# Designing a minibinder against a BsuPI domain protein

The target was the intracellular proteinase inhibitor BsuPI domain-containing protein from Eubacteriales.

Target sequence: MKRTKIYVIIVIAALFLTACYQNPVSQEAENTEYQVFLAEDKNFKVKTFINKLQFTENEEINIYSTIEYIGDEDSINIWSGEPYFHHIIFSGEEYFNESLTLDLLKETVLKKGEIYTIPFSKSGGYSADDPKAEFWKQYYSEKELKLPKGKYSFIASTAFSLDEEQKQRVELKTEFTVKVNE

Starting binder sequence: MRDREYRREVARILRRMVENGGVLPVELPDGSTFYFVYLSIRPDEASEADLSAAATIYEQIRRLQ

The two are predicted to dock like this:
Amino acid sequence: MKRTKIYVIIVIAALFLTACYQNPVSQEAENTEYQVFLAEDKNFKVKTFINKLQFTENEEINIYSTIEYIGDEDSINIWSGEPYFHHIIFSGEEYFNESLTLDLLKETVLKKGEIYTIPFSKSGGYSADDPKAEFWKQYYSEKELKLPKGKYSFIASTAFSLDEEQKQRVELKTEFTVKVNE
Amino acid sequence: MRDREYRREVARILRRMVENGGVLPVELPDGSTFYFVYLSIRPDEASEADLSAAATIYEQIRRLQ
Repeated sequence: MKRTKIYVIIVIAALFLTACYQNPVSQEAENTEYQVFLAEDKNFKVKTFINKLQFTENEEINIYSTIEYIGDEDSINIWSGEPYFHHIIFSGEEYFNESLTLDLLKETVLKKGEIYTIPFSKSGGYSADDPKAEFWKQYYSEKELKLPKGKYSFIASTAFSLDEEQKQRVELKTEFTVKVNE
Repeated sequence: MRDREYRREVARILRRMVENGGVLPVELPDGSTFYFVYLSIRPDEASEADLSAAATIYEQIRRLQ
């Protein structure tokens, strides 16, 4: 489980609302014009969806991930802190999102073929003494993700193991660059 | 820290974060203030994730004492 494959997949699908009272539970067609990044090993498929890769400073960034167990069993137990999946955003040494991780050991069951959605939410912190404290206060005052002009690394990563002893770690991640123009 | 006191402190942190829209100011020993942020907090229900975030913040505060 140590190998990670990162794929850049651009998925363009037309959404046709007239089609269905009986839409399948699959939702690939509903993500029209989202960029999709894939990471996969023999047991898991991770996708990260983002609406664009270039933005202006006032543009809302929409991002989320999914995880699916694709292995041979009916389900798999995973062991993690809380949460078992992280979204990280940074530029240089400056972090715009970091996950809070509770130091506990939790068992989660993932059913084969079921798609679990991990929404994005801002978390982190800042010091009142930071020269940019007023910027951080405004940044965290809004739930919508908007970034100042710059170049950003977006990492969405699993944070769990297949065993209670934490020896068989699963480190699947999607990683990509986002540019924000004035 | 014992179960009852632990649960009381975590509940207090959760309540404060809900009241402040997912932001918790903490005064450090040097007199400065640090703001913990968890914006997915849900004011009308205590989710397992919200409790976990409050517990994480409590542990970080305790290490600063």

All structures and binding outcomes described here were computed predictions, not measurements.

## The binder's second strand

The first mutant made two substitutions, T33A and F34M, in the starting design, which served as the baseline. The backbone of binder T33 had hydrogen-bonded to that of target A128, while F34 lay against target G125, Y126 and S127. The mutant underperformed in silico and could not be placed reliably on the target. A flexible methionine may have covered this stretch less well than a flat ring, although the loss of threonine, which favors strands, could also have mattered.

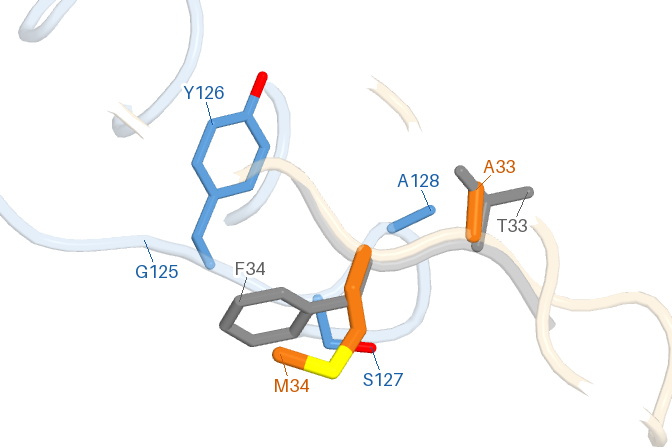
F34M and T33A beside target G125 to A128, with old side chains in gray, new ones in orange and target residues in blue. The close-ups each come from a single predicted structure, whose polar contacts are dashed; the discussion ignores those that don't recur across predictions.

Next, V37M was paired with A55N in the binder's second helix. V37 had shared a backbone hydrogen bond with target G124 and packed against target Y140, whereas A55 only grazed target L102. Predicted binding was reduced, and no dependable complex emerged. One possible reason was that the space beside Y140 suited a short, branched valine better than a longer side chain.

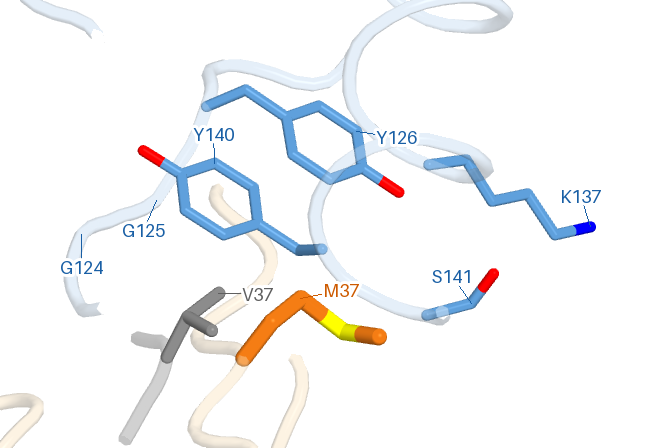
V37M among target residues including G124, Y126 and Y140.

F36Q and V37Y altered neighboring strand positions. F36 had made only light contact with target G124 and G125, next to the valine that met target Y140. This pair was predicted to impair binding. The binder's placement was uncertain, so crowding by the tyrosine could not be distinguished from the cost of removing the phenylalanine.

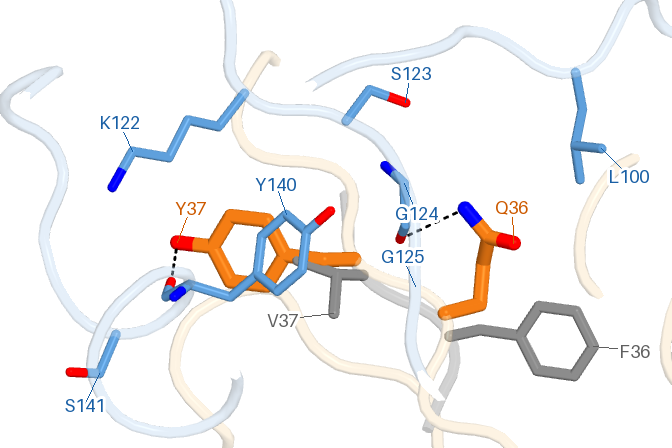
V37Y and F36Q near target G124, G125 and Y140.

Y35I, V37I and L39Q changed the residues whose backbones paired with target Y126, G124 and K122, respectively. Y35 had also rested on target Y126 and A128, and L39, in the loop after the strand, on target K122, Y140 and K143. The triple mutant underperformed the baseline in silico, with no trustworthy bound arrangement. Backbone hydrogen bonds do not require a particular side chain, so disturbed packing around them was a plausible cause.

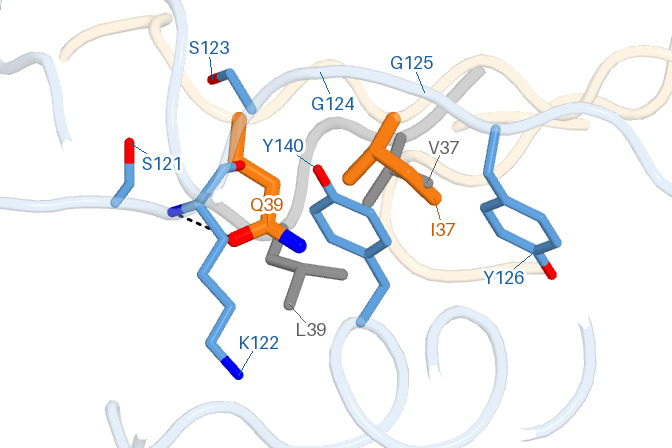
V37I and L39Q along target S121 to Y126, with Y140 also drawn.

Y35F and L39E removed the hydroxyl from the ring lying on target Y126 and A128, and put an acid where leucine had met target K122, Y140 and K143. Predicted binding was reduced. No reliable model was available to show whether the glutamate reached either lysine. Lysine has a long hydrocarbon stem, so a site flanked by lysines may still have preferred a nonpolar partner.

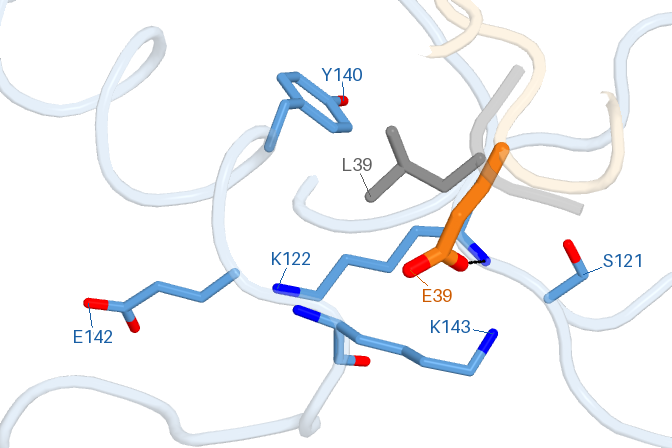
L39E beside target K122, Y140 and K143.

## The helix, the loop and the adjoining strand

E48D, S52E and T56R all fell in the binder's second helix. E48 had formed a salt bridge with target K106, S52 had touched target E82 and L102, and T56 had both packed against L102 and hydrogen-bonded to its backbone. Together they were predicted to impair binding, and the position of the binder was left unresolved. A shorter reach toward K106, an acid facing E82 and a bulky arginine at L102 were all possible liabilities.

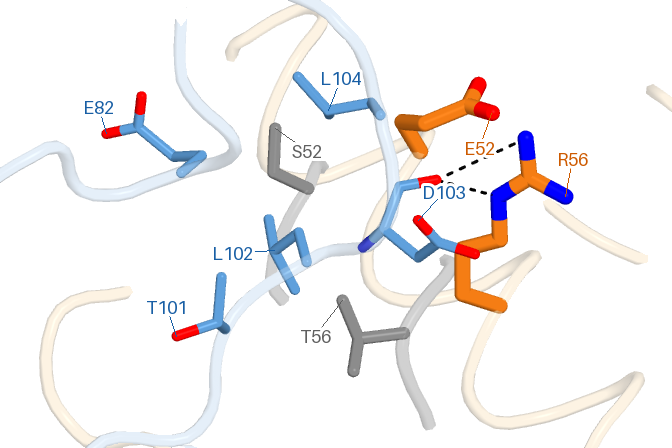
T56R and S52E near target E82, L102 and D103.

Still on the starting design, S40A and R42N changed the loop between strand and helix. S40 had used its backbone to hydrogen-bond to target S121, and R42 had no lasting contact with the target. Predicted binding was greatly improved, and this mutant became the baseline. A40 kept the backbone bond and N42 found no steady partner, while binder Y38 and S52 lost their packing on target L100 and L102, respectively. These contacts did not explain the gain, which might have come from a change in the loop's preferred shape or charge.

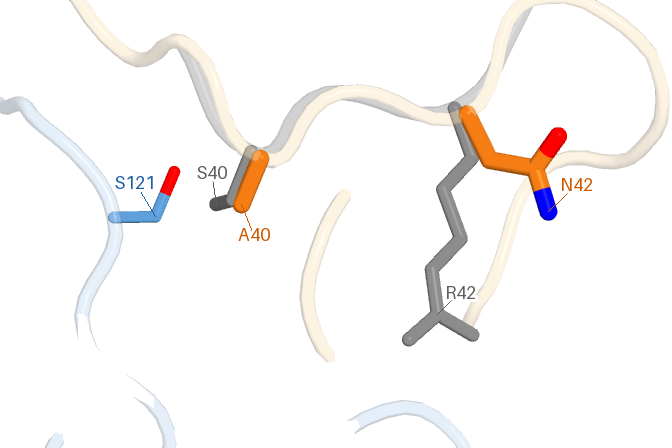
S40A and R42N with target S121.

The next mutant combined V18A, at a first-helix position without steady target contact, with F34Y, at the ring covering target G125, Y126 and S127. It outperformed the baseline in silico, and both substitutions were carried forward. Y34 covered the same residues, and the backbone of binder L39 gained a hydrogen bond to target K143. Tyrosine preserved the flat aromatic face while adding a polar tip that may have suited a partly exposed site, but its effect could not be separated from that of V18A.

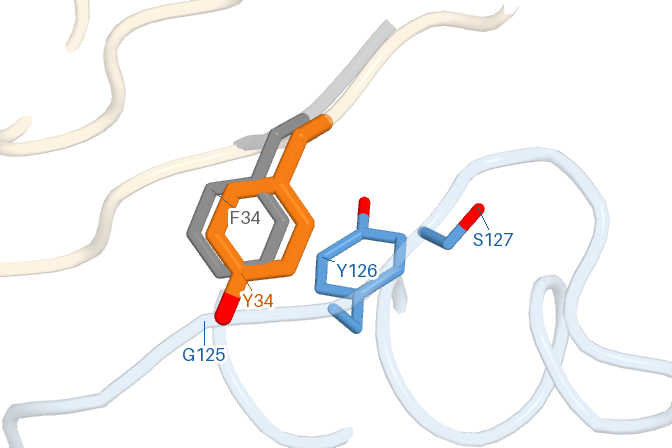
F34Y against target G125, Y126 and S127.

A40D and A49S replaced two alanines, the first bonded through its backbone to target S121 and the second lacking a regular target partner. The mutant underperformed in silico. D40 packed against S121 without the hydrogen bond, and S49 hydrogen-bonded to target E82. Along the helix, binder E48 came close to the like-charged E82, A55 met target L102, T56 exchanged packing on L102 for a bond to the backbone of target T101, and R63 lost a salt bridge with target D103. The losses may have outweighed the new contacts.

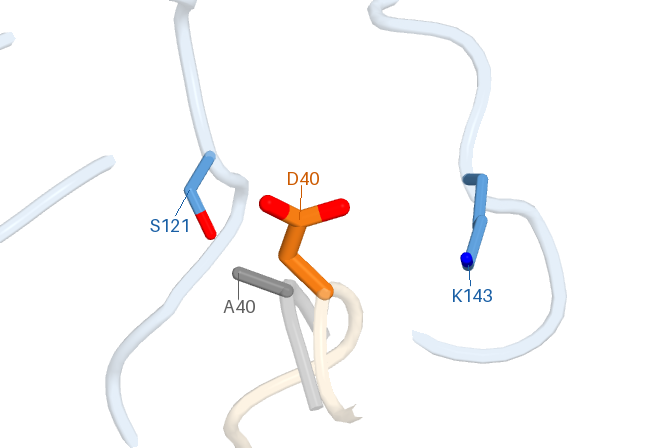
A40D near target S121 and K143.

P43K and E59K introduced two lysines. P43, in the loop, had made no persistent target contact, while E59, in the helix, had sat near the similarly charged target D103. Predicted binding was sharply reduced. K59 packed against D103, but no salt bridge appeared. Relieving a repulsion would ordinarily help, so the contacts left the result unexplained; losing a proline that stiffened the loop was one possibility.

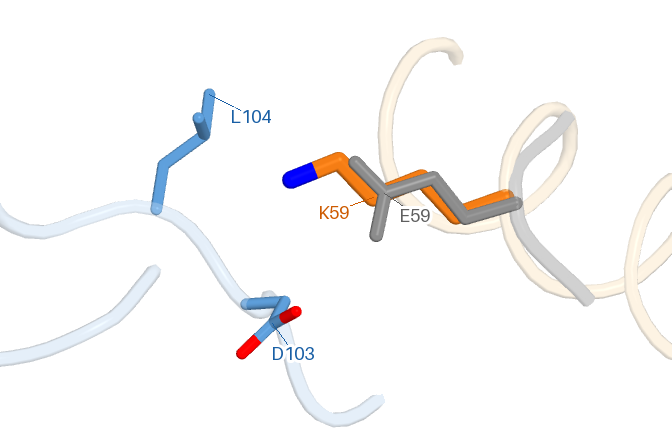
E59K beside target D103 and L104.

## Packing across the strand and helix

Y34V and I57R changed the ring over target G125 to S127 and the helix residue that leaned on target L100. This mutant underperformed by a wide margin in silico and yielded no credible bound structure. Valine offered less surface than the ring, and arginine brought charge to a nonpolar contact, so either could have been responsible.

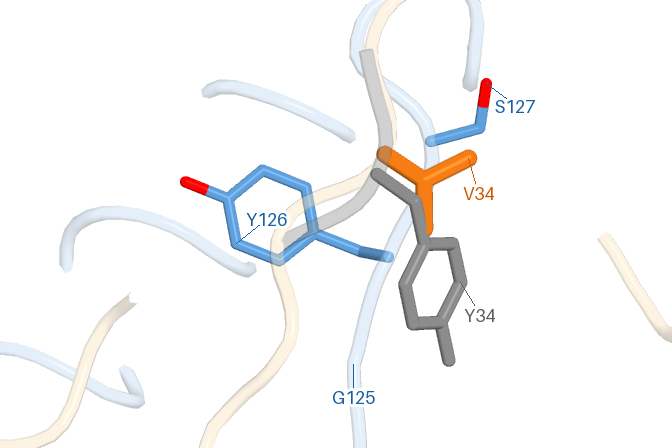
Y34V beside target G125, Y126 and S127.

L39M and I57Y kept both positions largely hydrophobic while changing their shapes. L39 had nestled against target K122, Y140 and K143, and I57 against target L100. The substitutions were predicted to impair binding severely. The modelled complex was too uncertain to interpret, but the result suggested that hydrophobicity alone was insufficient at one or both sites.

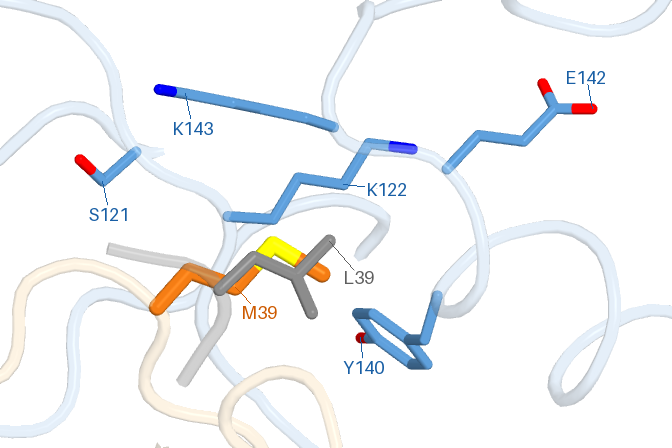
L39M near target K122, Y140 and K143.

V37E, I41P and A49S were then tried together. V37 had packed against target G124 and Y140, I41 had just brushed target K143, and A49 had no stable contact. Predicted binding was greatly reduced, and the binder had no well-defined position. Burying a carboxylate beside Y140 could have been costly, as could constraining the loop backbone with a new proline.

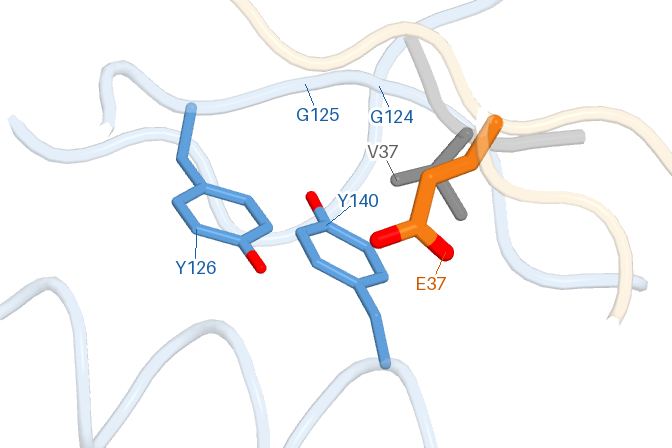
V37E, laid onto the earlier design's pose, near target G124 and Y140.

Y35W and S52Y each enlarged a side chain. Y35 had lain on target Y126 and A128, while S52 now scarcely reached target E82. In silico, the mutant fell far short of the baseline. W35 retained the backbone bond and packing with Y126 but lost A128. Y52 packed against target E82 and K106, and binder Q60 gained a hydrogen bond to the backbone of target T101. Despite these added contacts, one or both larger rings probably fitted the surface less well.

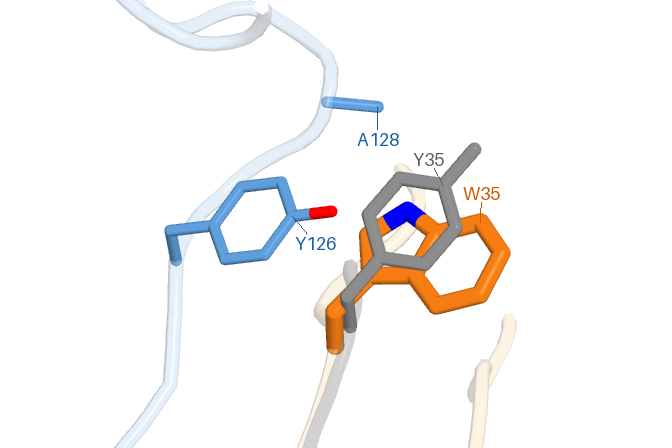
Y35W with target Y126 and A128.

In the loop, L39S and I41M replaced the leucine held against target K122, Y140 and K143 and the isoleucine at the edge of K143. A large reduction in predicted binding followed, with no convincing placement on the target. Serine could supply little of leucine's nonpolar surface, a reading consistent with the other mutants at position 39, although none had changed that residue alone.

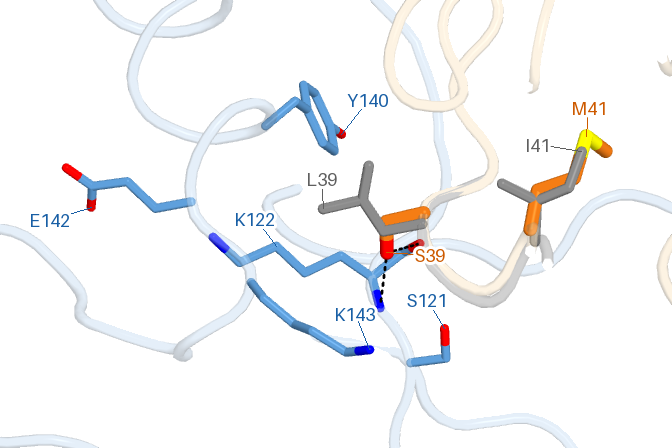
L39S and I41M near target K122, Y140 and K143.

## The helix face and the neighboring loop

Another mutant combined E5R, A49S and S52A. Neither E5, in the first helix, nor A49 had engaged the target consistently, and S52 had only a glancing contact with target E82. The combination was predicted to improve binding and became the baseline. R5 made no steady contact, S49 hydrogen-bonded to E82, and A52 packed against E82 and target L102. Binder A53 and A55 also settled onto target L100 and L102, respectively.

In exchange, binder E48 approached the like charge of E82, and the L39 bond to target K143, the T56 packing on L102 and the R63 salt bridge to target D103 disappeared. A small nonpolar residue at position 52 may have let the helix sit closer. A49S had also appeared in mutants that underperformed, so it did not guarantee a gain.

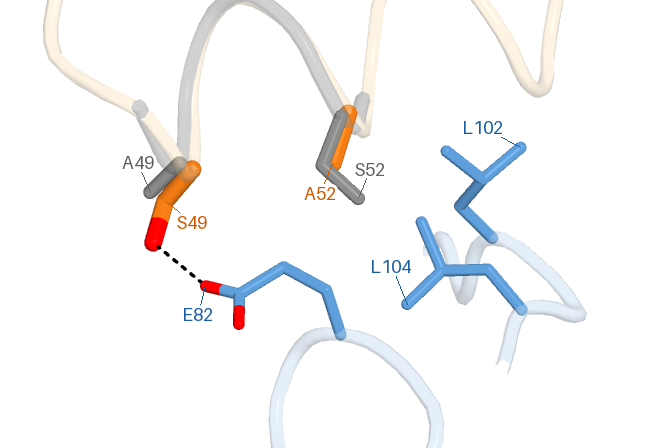
S52A and A49S near target E82, L102 and L104.

V37E and A53L changed the strand valine beside target Y140 and the helix alanine now touching target L100. Predicted binding was much reduced, and no bound arrangement could be trusted. As before, the glutamate may have been poorly suited to a nonpolar site, while the leucine may have pushed the helix away.

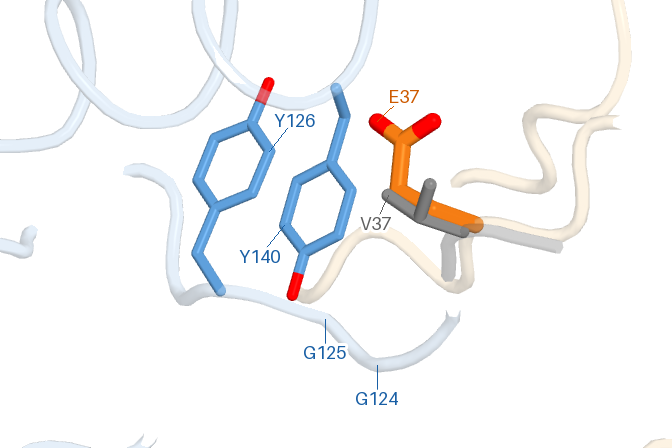
V37E beside target G124, G125, Y126 and Y140.

A40D and N42I returned to the loop, where the A40 backbone bonded to target S121 and N42 had no enduring target contact. The mutant strongly underperformed in silico. D40 kept the hydrogen bond this time and also packed against S121. Binder L39 regained its bond to target K143, while A53 lost contact with target L100. These modest shifts did not account for so large a drop. Both mutants carrying D40 had fared worse, with or without the S121 bond, hinting that aspartate's charge or backbone preferences did not suit the loop.

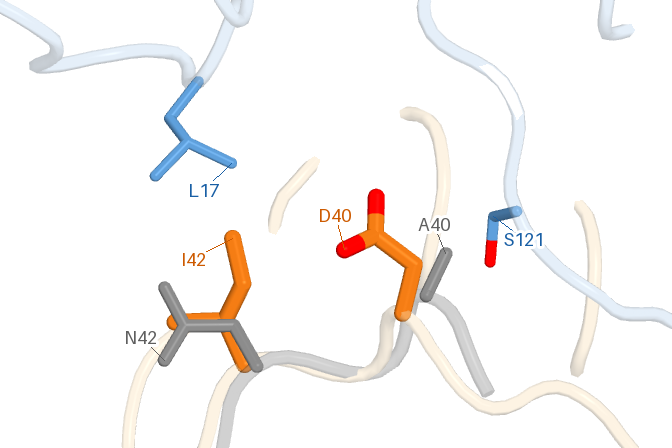
A40D and N42I with target L17 and S121.

## The whole interface

The best design carried E5R, V18A, F34Y, S40A, R42N, A49S and S52A. It far outperformed the starting design in silico, and its interface was predicted with confidence.

Final binder sequence: MRDRRYRREVARILRRMAENGGVLPVELPDGSTYYFVYLAINPDEASESDLAAAATIYEQIRRLQ

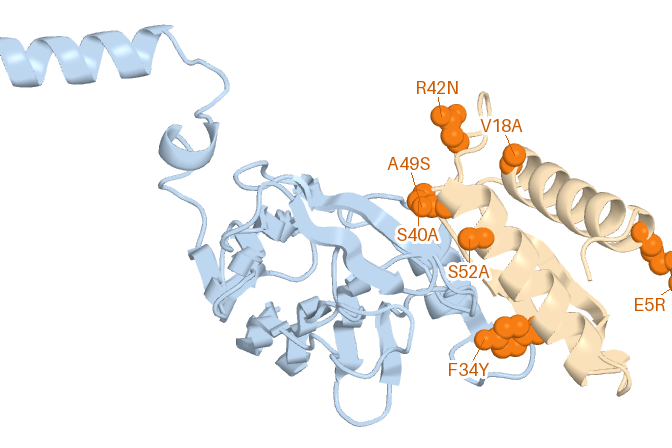
The final complex, with the target in pale blue, the binder in pale orange and side chains that differ from the start as orange spheres.

The predictions favored a binder that paired backbone to backbone with the target, joining binder T33, Y35, V37 and L39 to target A128, Y126, G124 and K122, respectively. The preferred side chains were an aromatic ring at 34, tyrosine at 35, a compact valine at 37 against target Y140, and leucine at 39. In the loop, they favored A40 together with N42, with P43 retained.

On the helix, the favored pattern placed E48 at target K106, S49 at target E82 and T56 at the backbone of target T101 and L102. Small alanines at 52, 53 and 55, along with I57 and the loop's Y38, covered the patch formed by target L100 and L102.

Because every mutant carried several substitutions, these preferences remained inferences. Within that limit, the predictions argued against charged or larger residues at 37, replacement of L39, aspartate at 40, and added bulk or charge on the helix face at 52, 53, 56 and 57.